A nanobody against a Dyella CdiI immunity protein domain

The target was a CdiI immunity protein domain-containing protein from Dyella, possibly just one domain of it. The binding site lay mainly on helices, with a few loop residues at its edges.

Target sequence: MGRLDQFFGGYFHQDWSEDDSSWQAVVWRYRADGMGAEAGLVAEEIVQLINRNPDDDSLAAKLNQLGCFYWPGAKDLYRAWLFEVADALR

Starting nanobody (VHH, 120 residues): QVQLVETGGGLVQAGGSLRLSCAASGNISSIKGMGWFRQAPGKQRELVAAIFADGGTIYADSVKGRFTISRDNTKGSVYLQMNSLKPEDTAVYYCAADVRISSSYSREYWGRGTQVTVSS

Folding the sequences together gives this model.
Amino acid sequence: MGRLDQFFGGYFHQDWSEDDSSWQAVVWRYRADGMGAEAGLVAEEIVQLINRNPDDDSLAAKLNQLGCFYWPGAKDLYRAWLFEVADALR
Amino acid sequence: QVQLVETGGGLVQAGGSLRLSCAASGNISSIKGMGWFRQAPGKQRELVAAIFADGGTIYADSVKGRFTISRDNTKGSVYLQMNSLKPEDTAVYYCAADVRISSSYSREYWGRGTQVTVSS
Repeated sequence: MGRLDQFFGGYFHQDWSEDDSSWQAVVWRYRADGMGAEAGLVAEEIVQLINRNPDDDSLAAKLNQLGCFYWPGAKDLYRAWLFEVADALR
Repeated sequence: QVQLVETGGGLVQAGGSLRLSCAASGNISSIKGMGWFRQAPGKQRELVAAIFADGGTIYADSVKGRFTISRDNTKGSVYLQMNSLKPEDTAVYYCAADVRISSSYSREYWGRGTQVTVSS
């Protein structure tokens, strides 16, 4: 199981919004639970994910495969959200 | 061990400003990040803003452009400047610190909270 599976599947799981009120709160919890430099490595892998999936449909499909249940309101909003997440993990 | 004490809460009219302070004491060199959370009655506690050891910041969408978090690294203090306050900002504000205990483990410490009330 890779880092992105653990991050998205573990922290943005089906019931994530019952534990945290926002994606920013999820990121805070991840960093509070995290071990050392894992957050920075996850951020790097998120940028790679964005670059490897320039089409919004493929990016959304990959996030679904990783177990991400966060929904930004439209598929074309995932890209901007992921950059914000990566910035918050750095 | 880390202790957190919030100050600066109070009653303010809508459109006004407040500055919250959180003083950390104890092993402040082990703090990886500090942040402000808030909780209104009957609502889930929510992250307002956080600042990390590397200077990175996070803000809730509802406060971006109005609130600014800052830190004094030498004192272990964090501040929340709250401008353009709205009645919806009414809550108890809690300071939190993420403290490195070991290479593999961190612990969260919380203050007692300070009440912020924004009247219309």

Residues are numbered sequentially along each chain, without an antibody scheme. In the starting design, binder F37, A50, F52, D98 and E108 surrounded target W28, while binder L47, I58, Y59 and D61 met target Q24.

All structures and binding changes were computed from modelled interfaces, and none was measured. Each trial mutated the parent sequence, meaning the best design up to that point, and was compared with it.

Trial 1. The A50→L, D54→W, S106→I variant was predicted to bind far less tightly than the parent sequence. In CDR2, A50 had rested against target W28 and D54 had grazed target R31 and R90. In CDR3, S106 had grazed target A32 and G34. No reliable pose emerged. All three replacements added bulk, so crowding was plausible, but none could be singled out.

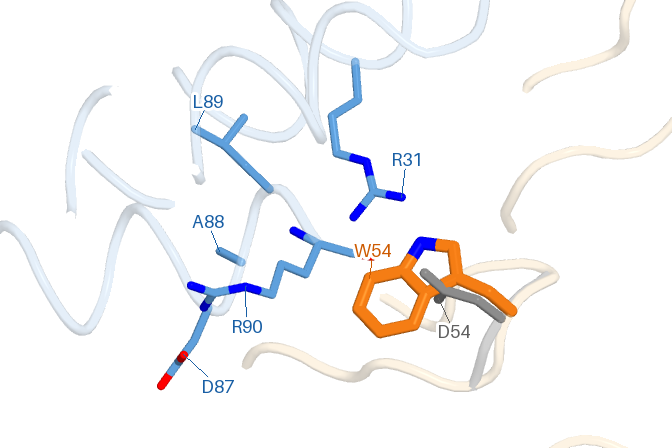
D54→W overlaid on the parent pose near target R31, A88 and R90, with the old side chain gray, the new one orange and target residues blue. Dashes in these pictures mark polar contacts in a single prediction; some don't hold up in repeat predictions, and the text doesn't count them.

Trial 2. Incorporating I58→E sharply reduced predicted affinity. In CDR2, I58 had packed against target Q24 and A88, and with glutamate the model found no convincing placement. A carboxylate probably suited this snug contact poorly, since burying a charge costs it its surrounding water.

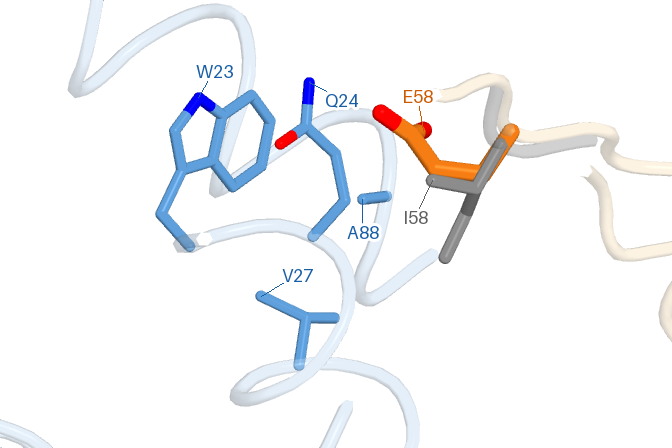
I58→E overlaid on the parent pose near target Q24, V27 and A88.

Trial 3. D98→E, in CDR3, left modelled binding about unchanged. Glutamate kept the aspartate's packing against target W28 and A32 and added a hydrogen bond to the A32 backbone. That bond brought no evident benefit, and the parent sequence was retained.

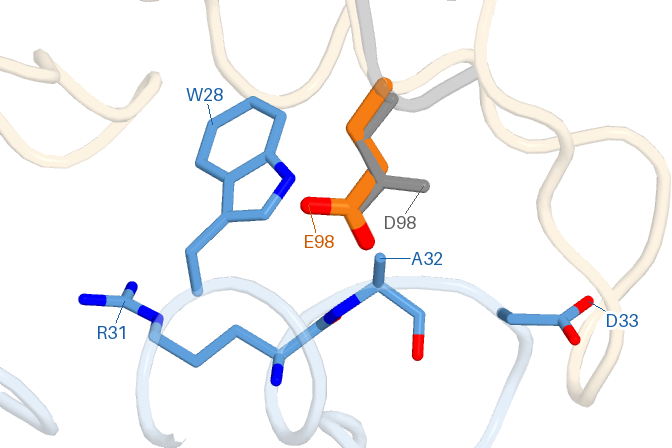
D98→E beside target W28, R31 and A32.

Trial 4. Together, F52→D, I58→L and S106→F seemed to hurt predicted binding badly. The F52 ring in CDR2 had lain against target W28 and R31, I58 against target Q24 and A88, and S106 near target A32 and G34. The variant could not be placed reliably. Trading a ring for a small acid may have cost packing, though either other mutation could have contributed.

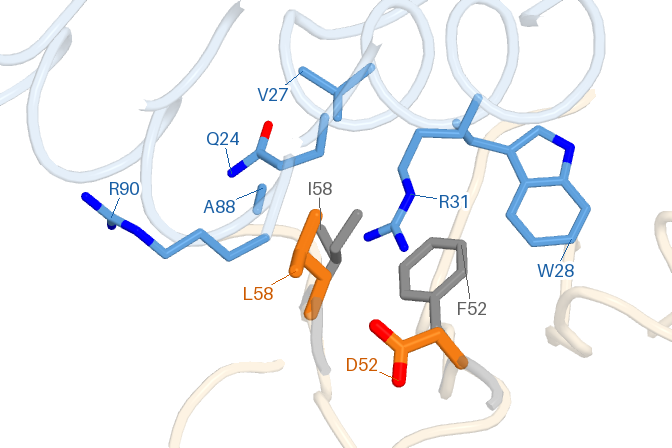
I58→L and F52→D overlaid on the parent pose near target Q24, W28 and R31.

Trial 5. The K32→R, D98→K variant was predicted to bind more tightly and became the parent sequence. Binder position 32, in CDR1, had no steady target contact before or after. K98 packed against target W28 and A32, as aspartate had. The reversed charge may have suited this acidic target, but the contacts did not explain the gain or separate the two mutations.

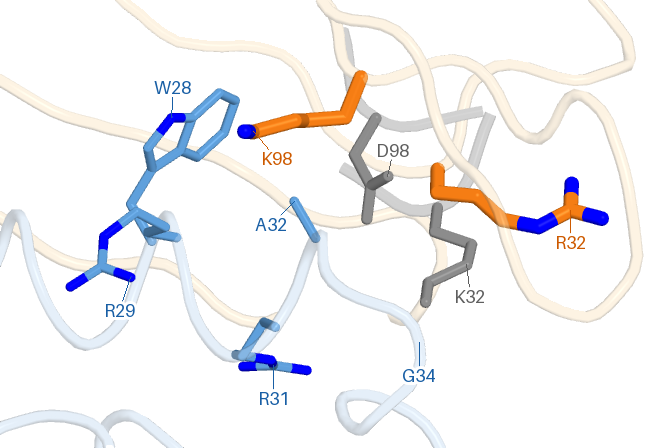
D98→K and K32→R with target W28, R31 and A32.

Trial 6. Incorporating K98→Y and S106→L greatly reduced computed affinity. K98 had lain against target W28 and A32, and in this parent S106 hydrogen-bonded to the target's A32 backbone. No trustworthy pose remained. Leucine has no hydroxyl for that bond, but this pair alone could not show which mutation mattered.

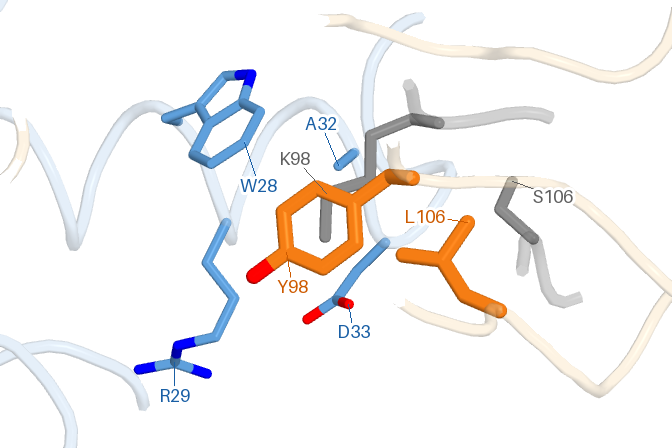
K98→Y and S106→L near target W28, A32 and D33.

Trial 7. F52→Y was a predicted regression from the parent sequence. Tyrosine still packed against target W28 and R31, so the contacts offered no clear explanation. Its added hydroxyl may have been awkward to accommodate without a hydrogen-bond partner.

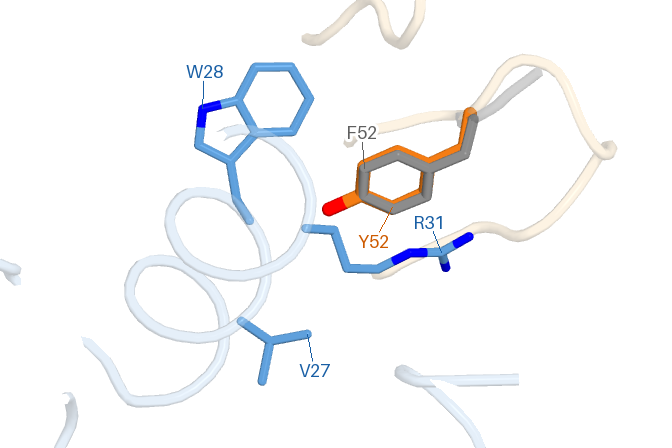
F52→Y beside target V27, W28 and R31.

Trial 8. K98→F appeared to help binding in the model and was carried forward. Phenylalanine kept the lysine's contacts with target W28 and A32 and also reached target R31. A flat ring probably covered the tryptophan and the arginine's long side chain better than a flexible lysine did. Positive charge was evidently not required here.

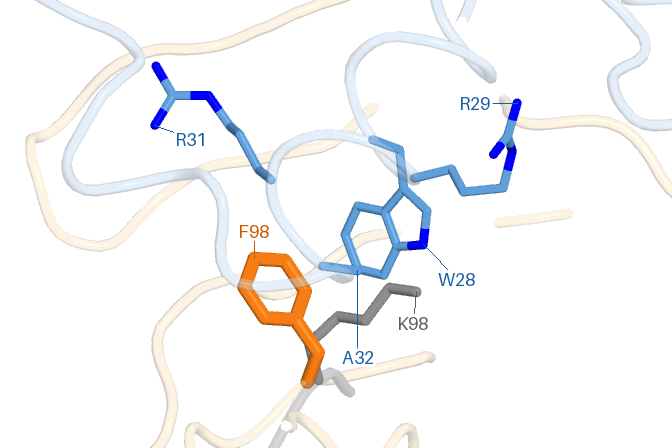
K98→F beside target W28, R31 and A32.

Trial 9. The D54→E variant was predicted to bind more tightly and became the parent sequence. Both acids formed a salt bridge with target R31. Glutamate's extra methylene may have let the charges meet at a more comfortable distance or angle.

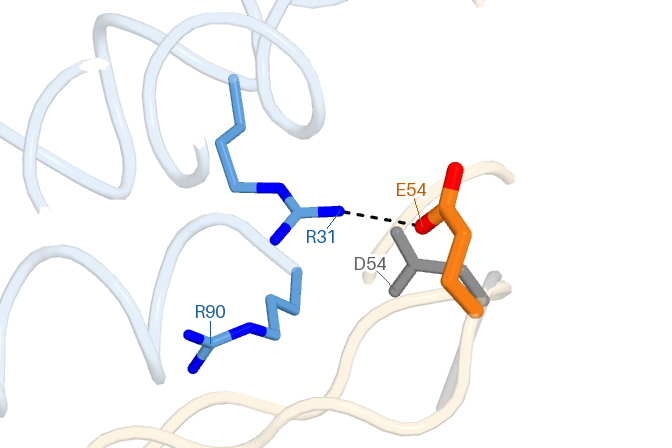
D54→E beside target R31 and R90.

Trial 10. Incorporating F52→I and S106→L cut predicted affinity steeply. The pair removed the ring lying against target W28 and R31 and the hydroxyl bonded to the target's A32 backbone. No dependable pose was found, and either change might have been responsible.

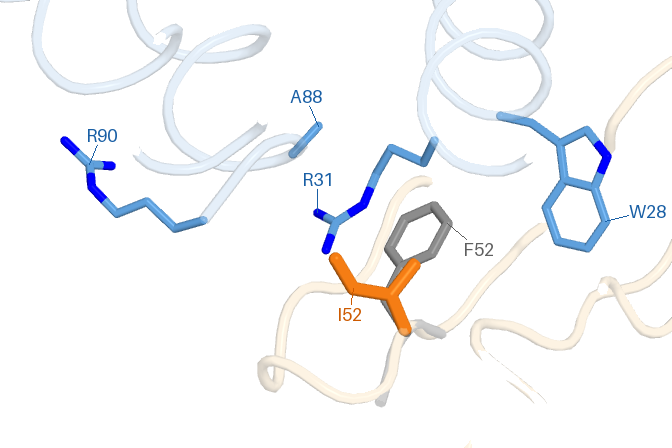
F52→I overlaid on the parent pose near target W28 and R31.

Trial 11. F52→I with E108→Q was a large regression in modelled binding. Both positions had contacted target W28, F52 by packing and E108, in CDR3, by a hydrogen bond. The variant had no credible placement. Glutamine can still accept a hydrogen bond, though usually more weakly than a carboxylate, so two contacts with the tryptophan may have suffered at once.

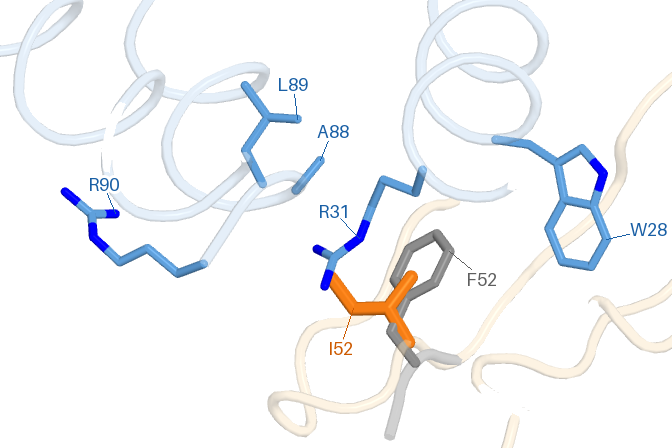
F52→I overlaid on the parent pose near target W28, R31 and A88.

Trial 12. F52→I with F98→Y seemed to hurt predicted binding severely. Both phenylalanines had packed against target W28 and R31, with F98 also touching target A32. The model again could not settle on a pose. Recurring losses with I52 suggested that a branched aliphatic side chain was a poor substitute for the ring, although it had not been tested alone.

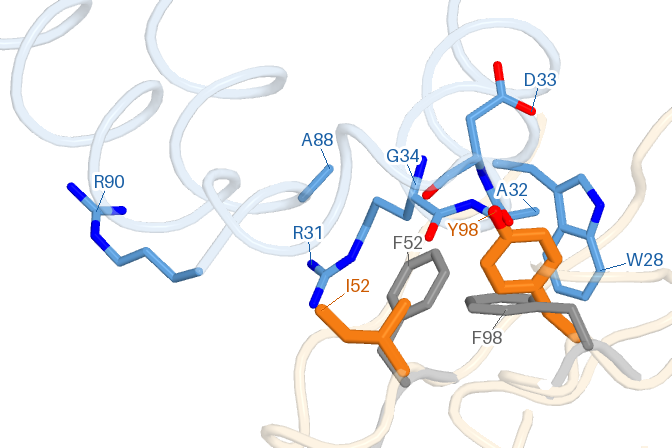
F98→Y and F52→I overlaid on the parent pose near target W28, R31 and A32.

Trial 13. The S106→L variant was predicted to bind far less tightly. Serine had hydrogen-bonded to the target's A32 backbone, and leucine alone was enough to leave the pose unresolved. A bulky nonpolar group probably fitted badly against this polar backbone. That could also have accounted for trials 6 and 10.

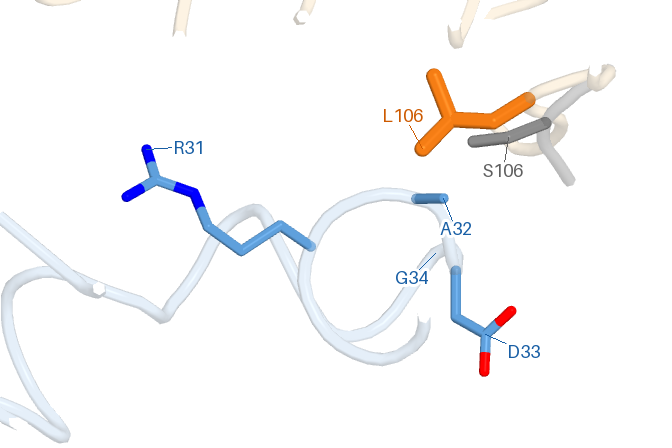
S106→L overlaid on the parent pose near target R31, A32 and G34.

Trial 14. Incorporating F52→I and S104→D markedly reduced expected affinity. F52 had packed against target W28 and R31, whereas S104, in CDR3, had only brushed target G34. No reliable complex emerged. The result matched the other I52 variants, leaving the aspartate's own effect unknown.

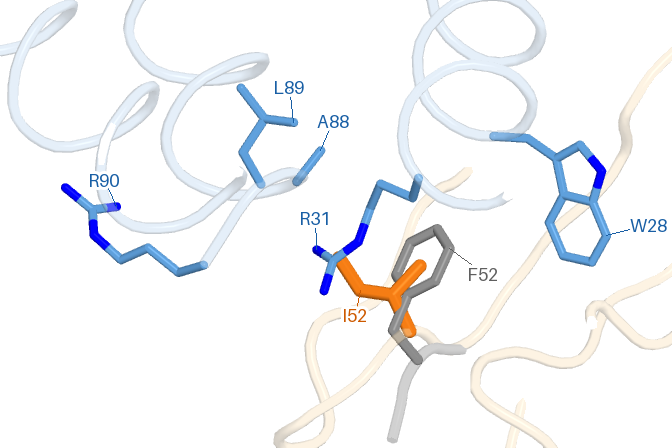
F52→I overlaid on the parent pose near target W28, R31 and R90.

Trial 15. The combination I51→W, F98→Y and S106→N was a predicted improvement and became the parent sequence. Position 51, in CDR2, made no steady target contact either way, and Y98 kept the packing against target W28, R31 and A32. N106 hydrogen-bonded to the backbone of target R31 instead of A32, and packed against target A32 and G34. Elsewhere, binder L47 gained a backbone hydrogen bond to target S21, and binder I58 reached target V27. No single mutation could be credited, but Y98 was evidently tolerated in this setting.

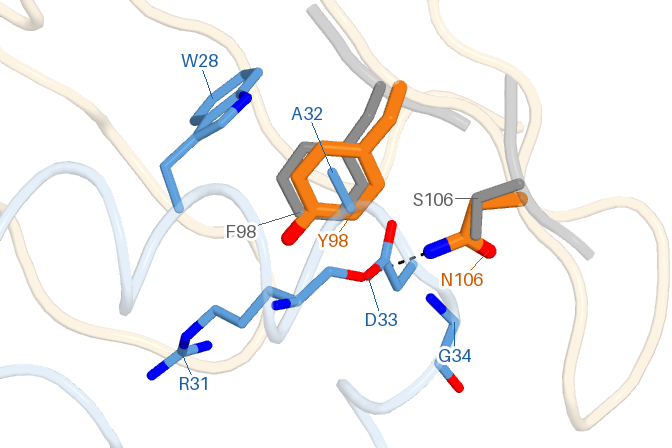
F98→Y and S106→N beside target W28, R31, A32 and G34.

Trial 16. G55→N appeared to hurt modelled binding greatly. This CDR2 glycine had made glancing contact with target R31 and R90, and the variant had no convincing pose. There may have been no room for a side chain, or the loop may have needed backbone angles that glycine adopts most easily.

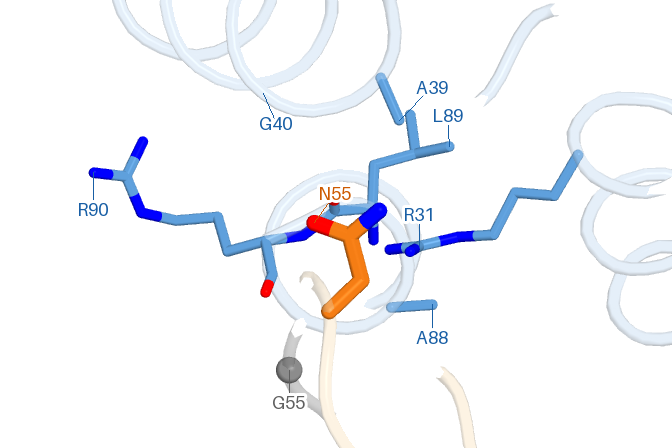
G55→N overlaid on the parent pose near target R31, A88 and R90.

Trial 17. The F52→I, E108→Q variant of the updated parent was predicted to bind far less tightly. F52 had by then packed against target V27 as well as W28 and R31, and E108 had still hydrogen-bonded to W28. As in trial 11, the pose became uncertain, so the intervening mutations had not compensated.

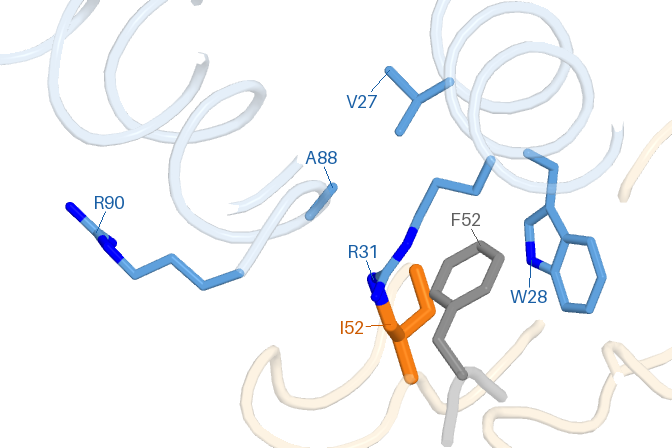
F52→I near target V27, W28 and R31.

Trial 18. Incorporating G35→S, in CDR1, strongly reduced predicted affinity. Glycine had only skimmed target W28, whereas serine packed against it. Binder L47 also reached W28, and binder G55 gained a backbone hydrogen bond to target R31. However, the salt bridge from binder E54 to R31 disappeared, as did the backbone hydrogen bonds from binder L47 to target S21 and binder Y59 to target Q24. Even this small side chain apparently shifted how the nanobody sat.

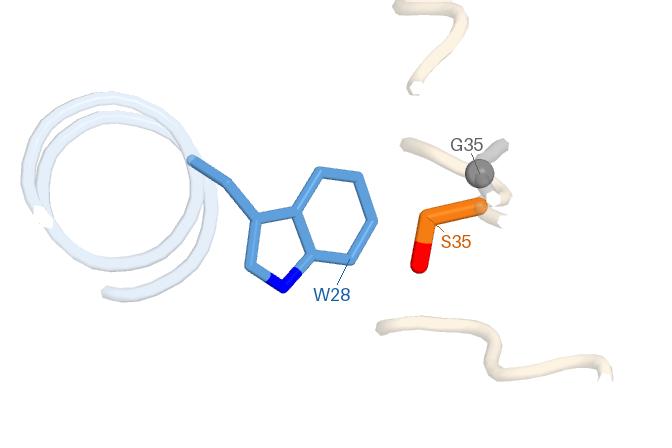
G35→S beside target W28.

Trial 19. S104→G with N106→A was a regression in computed binding. Position 104 had brushed target D33 and G34 and now brushed only D33. A106 still packed against target A32 but lost the contact with G34 and the hydrogen bond to the R31 backbone. Binder L47 also lost its bond to target S21. The missing amide was a plausible cause, though the mutations were not separated.

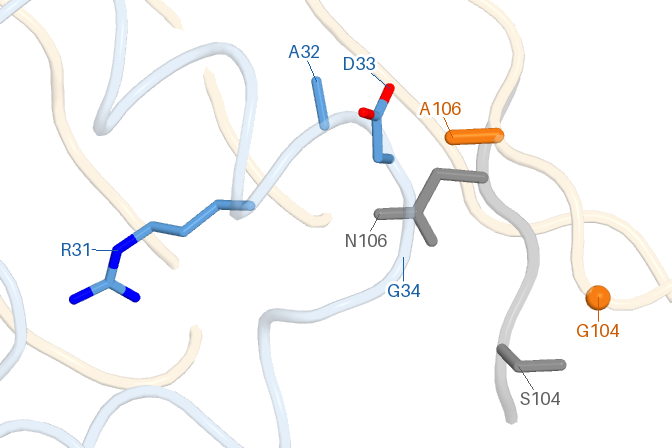
N106→A and S104→G beside target R31, A32, D33 and G34.

The best design overall came from trial 15 and carried K32→R, I51→W, D54→E, D98→Y and S106→N. It was predicted to bind far better than the starting nanobody, with a confidently modelled interface.

Final sequence: QVQLVETGGGLVQAGGSLRLSCAASGNISSIRGMGWFRQAPGKQRELVAAWFAEGGTIYADSVKGRFTISRDNTKGSVYLQMNSLKPEDTAVYYCAAYVRISSSYNREYWGRGTQVTVSS

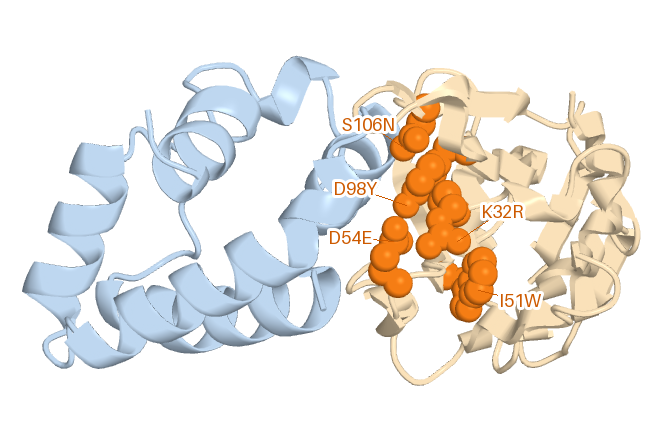
The whole final complex, with the target pale blue, the binder pale orange and side chains that differ from the start as orange spheres.

The predictions favored a binder that enclosed target W28 and the neighboring R31 and A32. On the binder, that meant phenylalanine at 52, an aromatic ring at 98, glutamate at 54 to pair with target R31, and a small polar residue at 106, serine or asparagine, to bond with the target backbone. The best design also kept binder I58 against target Q24, V27 and A88, and binder E108 hydrogen-bonded to target W28. Framework residues F37, Q44, L47, D61 and K64 supported the interface, the last through a salt bridge to target E84, but were never varied.

The predictions disfavored an acid at binder position 58, leucine at 106, tyrosine at 52, and the side chains tried in place of glycines 35 and 55. Non-aromatic residues at 52 also fared badly, though always alongside other mutations. New contacts were no guarantee of better predicted binding, especially when they came at the cost of existing ones.